# Minibinder design against a putative cyanobacterial transcriptional regulator

The target was a putative transcriptional regulator from Cyanobacteriota, or possibly one domain of it. Its site was a mostly helical surface near the C-terminus, together with the loop that ends the chain.

Target sequence: MGSSSRITAGVKKTLSLKQPQVGYLIRELRQLAGLTQEQFALRLGVAYATINRWENARVQPSSLALQQIRAVIDELGESPSPQLREGSRNLLLSYLEIQD

Starting binder, 87 residues: NPPVVMTPEEQAVYEIIYARAYNEVLRSGGDREEVREAFRRAYRLLKRRFPPEKAFALLDLIAQRLEDFLGIRIDLEELKRELAAEQ

In silico complex, binder last:
């Protein structure tokens, strides 16, 4: 088990992000995975226009869609590629609040 | 290079700050001014938890990690002089 996976162990299983932050996360995840919007849509089983609207903050993803998006992040976190593990870890960590 | 000593809580905060800087720089496509602003934001967060010398050392560590993973060059010399003058 890599040290990066231990840091994310306490992160909620379900994403609860709202727009516009969730659109940024979706675009960053897709780019990390090296996919076009069309390819990402096929991966998630949604229309191309849906990915486009999510990324541009036009529509809030459903809770089911957020679960699917989280599953892609988790899959990349188990990648043999250090870049994919680092990128997926940083996607999750960057949206955590800093306690004061 | 000597290690930067942090408690587990400090390490966790640092990792969030690093992750935010990573994503901001990635989103910028490496644009020089956007990278500079990402590091200014990172420093603002670091200085709430760390004395100035440690905060600057952590900023350097963030830059090194970003260069390693993103393949860009980051020169913090001018920014650090500016931030030090703001004390």
């Amino acid at each position: 088990m890599g040290s990066s996976s231990r840091i994310t162990a306490g992160v909620k299983k379900t994403l609860s992000l709202k727009q516009p932050q969730v659109g940024y996360l979706i675009r960053e995840l897709r780019q990390l995975a090296g996919l076009t919007q069309e390819q990402f849509a096929l991966r998630l089983g949604v229309a191309y226009a849906t990915i486009n609207r999510w990324e541009n903050a036009r529509v809030q993803p459903s809770s089911l869609a957020l679960q699917q998006i989280r599953a892609v992040i988790d899959e990349l976190g188990e990648s043999p590629s250090p870049q994919l593990r680092e990128g997926s870890r940083n996607l999750l960590l960057s949206y955590l609040e800093i306690q004061d | 290079n000597p290690p930067v000593v942090m408690t587990p809580e400090e390490q966790a905060v640092y990792e969030i700050i690093y992750a935010r800087a990573y994503n901001e720089v990635l989103r910028s496509g490496g644009d020089r001014e956007e990278v500079r602003e990402a590091f200014r934001r990172a420093y603002r967060l670091l200085k709430r938890r760390f004395p100035p010398e440690k905060a600057f050392a952590l900023l350097d560590l963030i830059a090194q990690r970003l260069e390693d993973f993103l393949g860009i060059r980051i020169d913090l010399e001018e920014l650090k002089r500016e931030l030090a003058a703001e004390q």

Binder helix 1 lay along target E86 to I98, helix 2 met the target's tail, and helix 3 reached P82 and E86. Each step mutated the best design so far, the incumbent, and was compared with it. All structures and outcomes here were computed, and none came from an assay.

## Step 1: R27A

Binder R27, in helix 1, formed a salt bridge with target E28. With R27A, the design ranked lower and was dropped. Alanine only grazed target Q31, and the gains at binder Y22 (a hydrogen bond to the Q83 backbone) and N23 (packing on N90) apparently could not replace the charge pair.

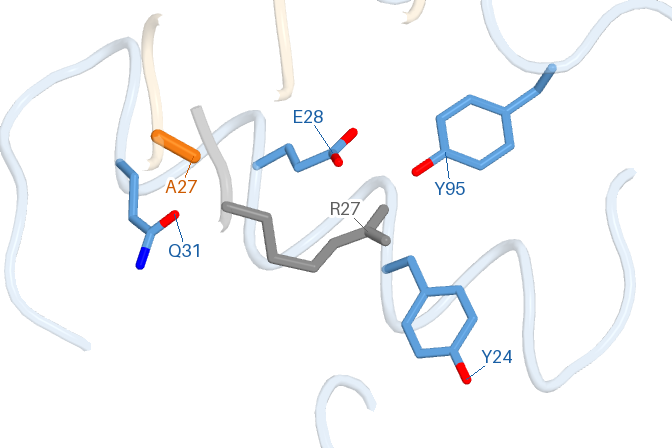
R27A near target E28 and Q31, with the old side chain gray, the new one orange and target residues blue. Only one of the repeated predictions is pictured each time, with dashes for its possible hydrogen bonds; the description keeps to bonds found in a majority of the models.

## Step 2: V13T and R20Y

In helix 1, binder V13 rested on target I98, while R20 hydrogen-bonded to the S94 and L96 backbone and lay against S94 and I98. Predicted affinity decreased sharply, and no reliable pose emerged. Either a polar threonine beside I98 or the loss of arginine's flexible reach could explain it.

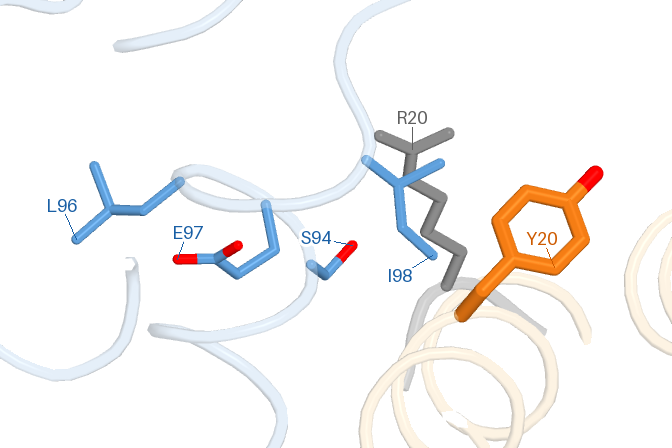
R20Y beside target S94, L96 and I98.

## Step 3: Q11E and I74F

Neither binder Q11 in helix 1 nor I74 in a loop had a steady target contact. The pair ranked higher and became the incumbent. E11 only brushed target S3 and I7, and F74 made no lasting contact, so the contacts did not explain the gain.

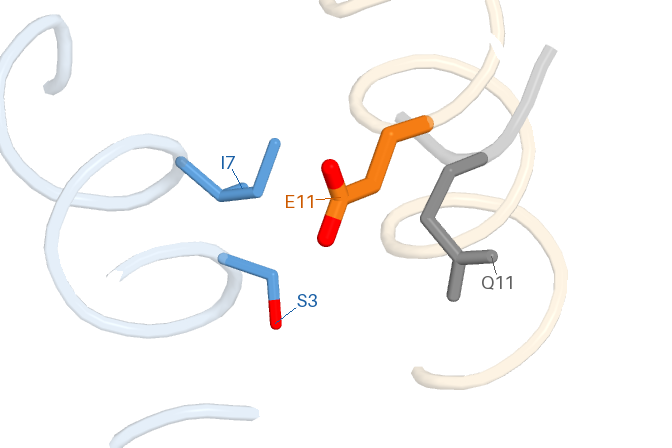
Q11E near target S3 and I7.

## Step 4: E11D and Y18R

Binder E11 skimmed target S3 and I7, and Y18, also in helix 1, both hydrogen-bonded to and packed against E86. The variant ranked far lower and could not be placed with confidence. Losing the tyrosine seemed the likelier cause, although the mutations were not separated.

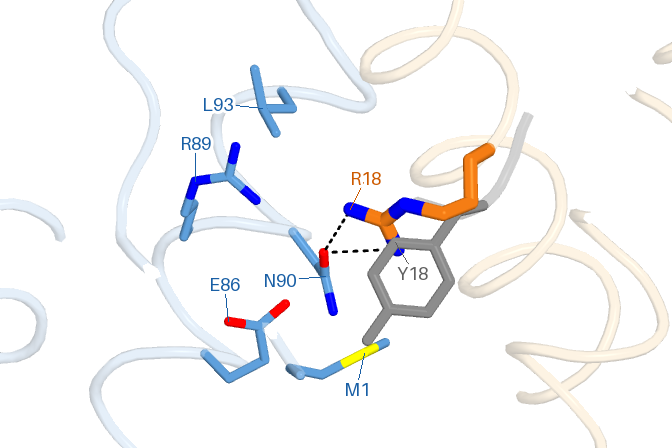
Y18R among target E86, R89 and N90.

## Step 5: Y18R and R49M

Y18R again replaced the ring against target E86, now alongside R49M in helix 2, where arginine had hydrogen-bonded to the Q99 backbone. Predicted affinity decreased steeply, leaving the pose uncertain. Arginine could in principle pair with E86, but it lacks tyrosine's ring and might be repelled by target R89.

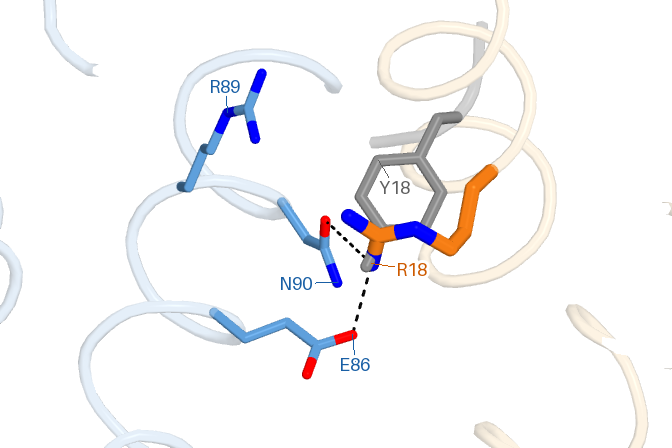
Y18R with target E86, R89 and N90.

## Step 6: A12F and R65Y

Binder A12 in helix 1 lightly touched target I7. R65 in helix 3 formed a salt bridge with E86 while sitting near the like-charged R89. This design ranked much lower, with no dependable pose. The bridge may have mattered more than the repulsion, or phenylalanine may have crowded I7.

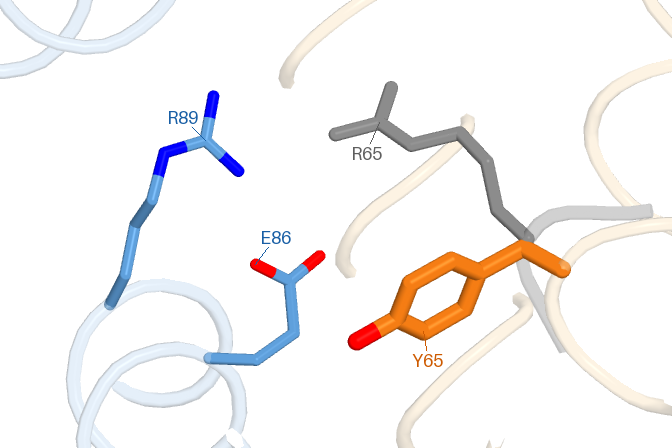
R65Y overlaid on the incumbent's pose, near target E86 and R89.

## Step 7: R20E and L45Y

Binder R20 held the backbone of target S94 and L96, and L45 in helix 2 just reached I98. A large decrease in predicted affinity followed, and the placement became unreliable. Glutamate cannot donate hydrogen bonds to backbone carbonyls, a plausible cause, though the bulkier Y45 may have contributed.

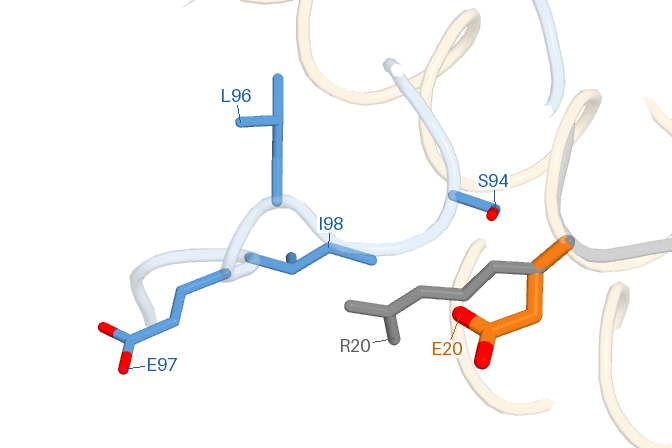
R20E overlaid on the incumbent's pose, beside target S94, L96 and I98.

## Step 8: Y18H

Y18H alone changed the binder ring that packed on and hydrogen-bonded to target E86. It ranked far lower. Histidine made only glancing contact with E86 and N90, suggesting that the smaller ring was too short to do tyrosine's job.

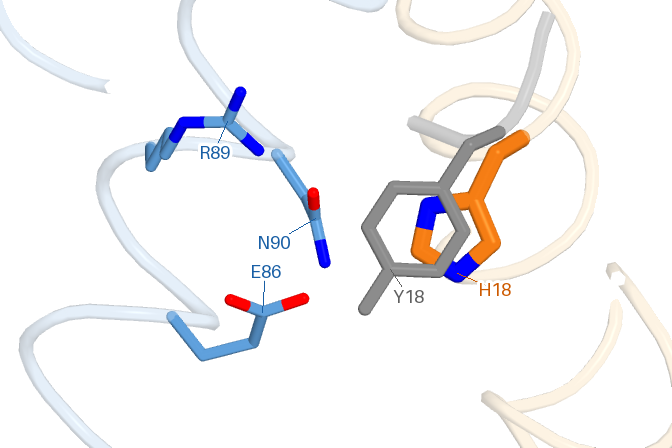
Y18H near target E86, R89 and N90.

## Step 9: P8S and Y22L

In helix 1, binder P8 had no steady target contact, whereas Y22 covered target E86, G87 and N90. Predicted affinity decreased greatly, and no convincing complex formed. A flat ring probably suits the surface over a glycine better than branched leucine does, but P8S could not be excluded as a cause.

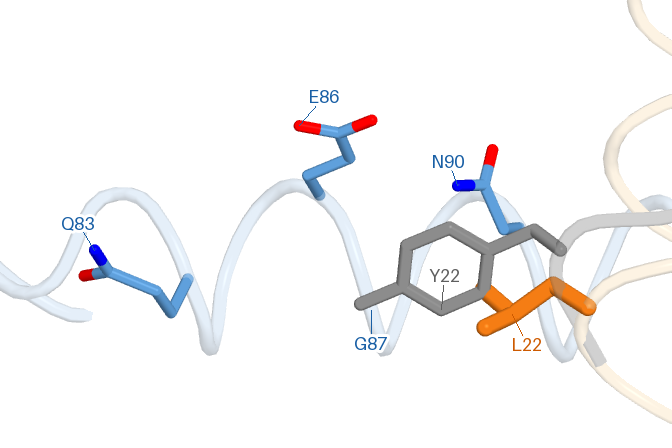
Y22L over target E86, G87 and N90.

## Step 10: Y18A

Y18A removed both the ring and the hydroxyl with which binder Y18 engaged target E86. The design ranked far lower and lacked a trustworthy pose. Together with the histidine and arginine variants, this suggested a need for tyrosine's combination of reach, packing and hydrogen bonding.

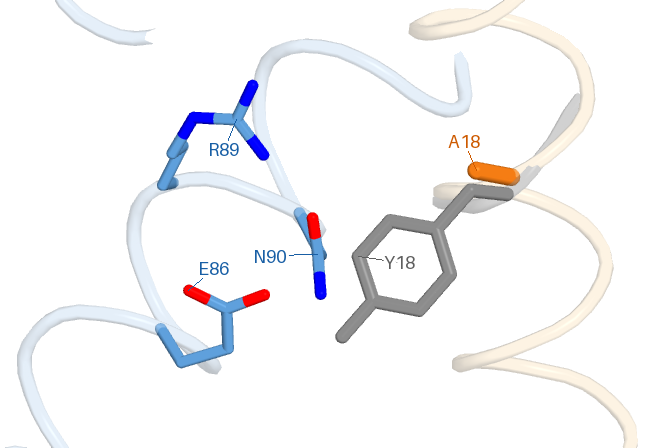
Y18A overlaid on the incumbent's pose, near target E86, R89 and N90.

## Step 11: R48Y and R49W

In helix 2, binder R48 grazed target D100 and R49 hydrogen-bonded to the Q99 backbone. Predicted affinity decreased heavily, with the binding mode unresolved. Two bulky aromatics may have fitted poorly against the acidic tail, especially with both positive charges gone.

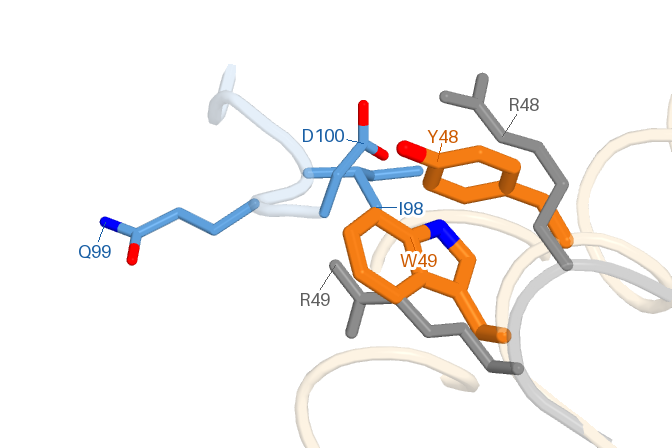
R48Y and R49W overlaid on the incumbent's pose, beside target I98, Q99 and D100.

## Step 12: R48W and F69M

Binder R48 had only its slight contact with target D100, while F69 in helix 3 packed against P82 and E86. The pair ranked much lower and gave no settled pose. Methionine may have been a poor substitute for a ring against proline, or tryptophan may have disturbed the tail.

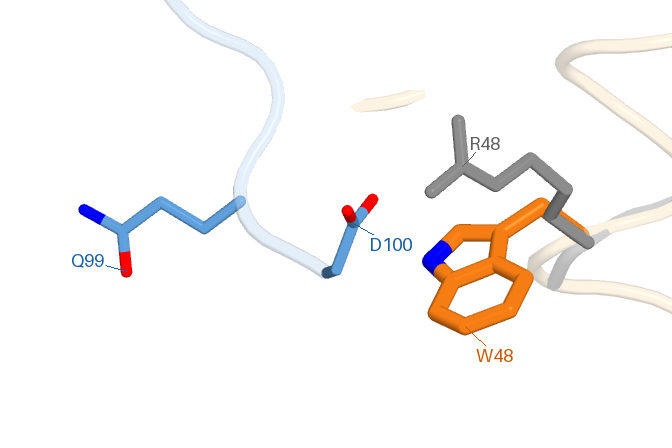
R48W overlaid on the incumbent's pose, near target Q99 and D100.

## Step 13: E15W and D68S

Binder E15 in helix 1 lay against target I7 and formed a salt bridge with R89, whereas D68 in helix 3 had no steady contact. Predicted affinity decreased sharply, and the pose was doubtful. Both mutations removed negative charge, with the lost R89 partner the more direct suspect.

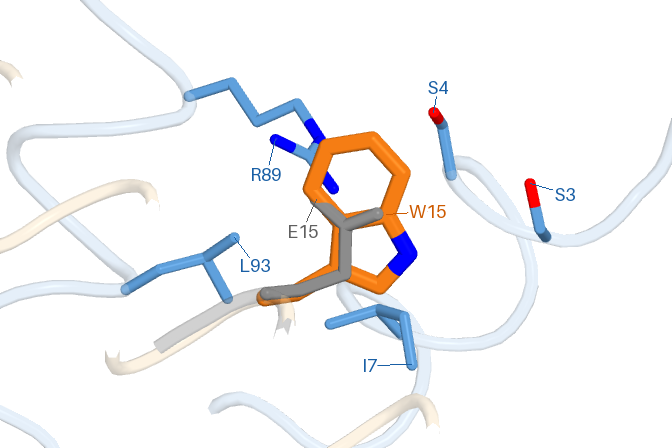
E15W overlaid on the incumbent's pose, near target I7, R89 and L93.

## Step 14: N23M

Binder N23, in helix 1, hydrogen-bonded to target S94. N23M ranked higher and was carried forward. Methionine packed against target E28, N90 and L91, although binder E15 lost its packing on I7. Broader nonpolar contact from a long, flexible side chain apparently outweighed the hydrogen bond.

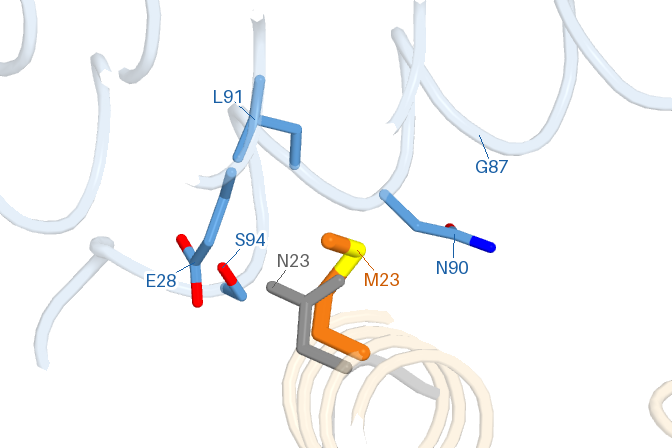
N23M among target E28, N90, L91 and S94.

## Step 15: R20K

R20K exchanged the basic residue that bonded to the backbone of target S94 and L96 and packed on S94 and I98. Predicted affinity was essentially unchanged, so the incumbent stayed. Lysine kept all these contacts, presumably because it too is a long, positive donor. Elsewhere, binder M23 gained packing on S94 and F69 on Q83, while R49 lost a salt bridge to D100.

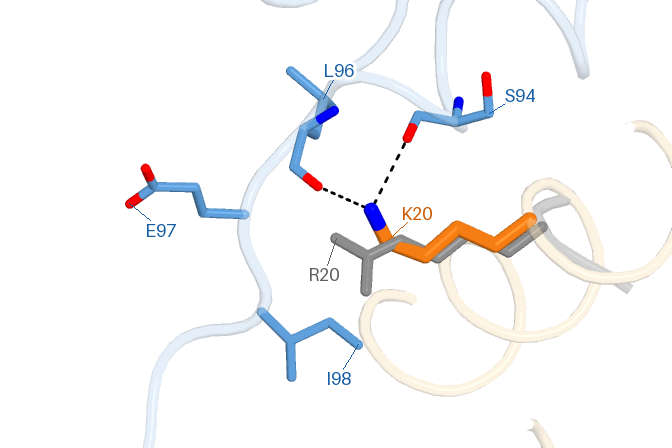
R20K beside target S94, L96 and I98.

## Step 16: L26F and R49H

Binder L26 in helix 1 scarcely reached target L32. In this incumbent, R49 bonded to the Q99 backbone and paired with D100. Predicted affinity increased, and both mutations were kept. F26 packed against Q31 and L32, M23 also reached L32, and H49 settled on I98 in place of arginine's polar contacts. The added packing probably helped, but neither mutation could be credited alone.

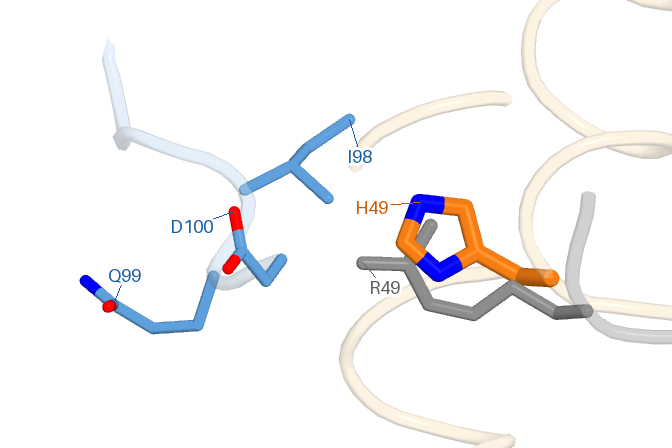
R49H near target I98, Q99 and D100.

## Step 17: A19P and L61Y

Binder A19 in helix 1 nestled against target N90, L93 and S94, while L61 in helix 3 had no steady contact. The variant ranked far lower, without a credible pose. Proline likely distorted the main binding helix, though Y61 might also have upset the fold.

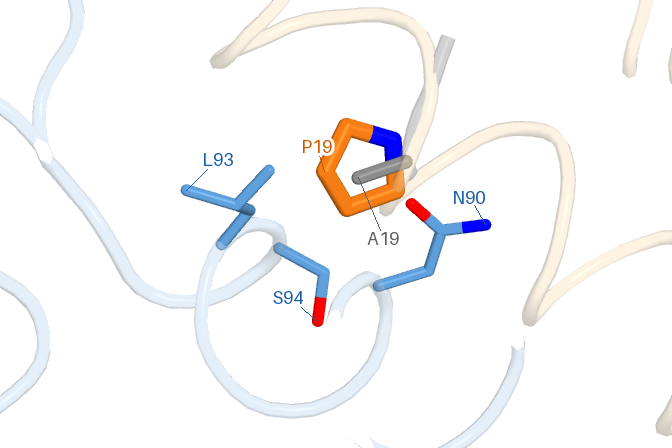
A19P overlaid on the incumbent's pose, against target N90, L93 and S94.

## Step 18: R20A

R20A cut back the binder side chain that bonded to the S94 and L96 backbone and lay on target I98. Predicted affinity decreased greatly, and no firm placement remained. Since lysine had been tolerated, the position appeared to need a long, positive hydrogen-bond donor.

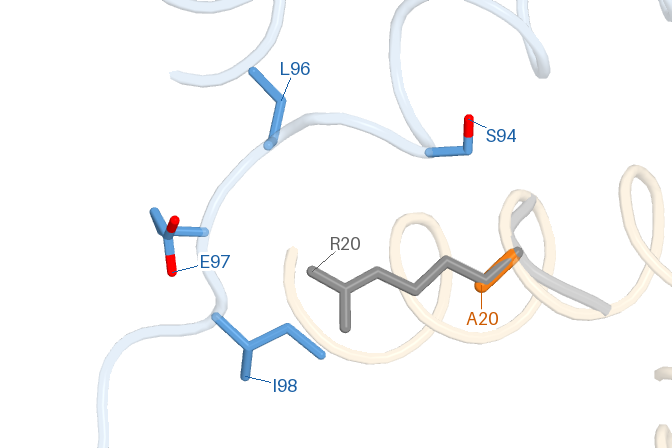
R20A overlaid on the incumbent's pose, beside target S94, L96 and I98.

## The resulting design

The best design came from step 16 and carried Q11E, N23M, L26F, R49H and I74F. It ranked far higher than the start, and its interface was predicted with confidence.

Final sequence: NPPVVMTPEEEAVYEIIYARAYMEVFRSGGDREEVREAFRRAYRLLKRHFPPEKAFALLDLIAQRLEDFLGIRFDLEELKRELAAEQ

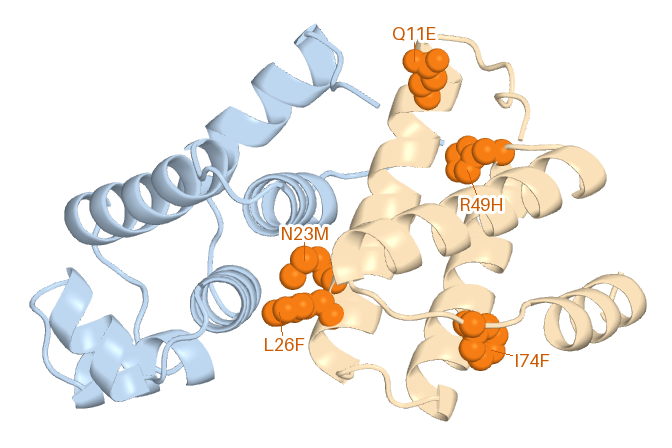
The final complex, with the target pale blue, the binder pale orange and side chains that differ from the start as orange spheres.

## What the target wants from a binder

The predictions favored an interface carried by binder helix 1. Single mutations gave the clearest evidence: tyrosine at 18 against target E86, arginine or lysine at 20 for the S94 and L96 backbone, methionine at 23 against N90 and L91, and arginine at 27 opposite E28.

Paired mutations, less conclusively, favored binder F26 on target Q31 and L32, Y22 over G87, F69 on P82, and a small A19 against L93. They also supported keeping the salt bridges from binder E15 to R89 and from R65 to E86. In the final model, binder V13, I16, I17 and H49 packed around target I98.

The predictions argued against replacing Y18, shortening R20 or R27 to alanine, or removing those salt bridges. Proline in the middle of helix 1 and bulky aromatics at 48 and 49 also looked best avoided, though each was tried only in combination.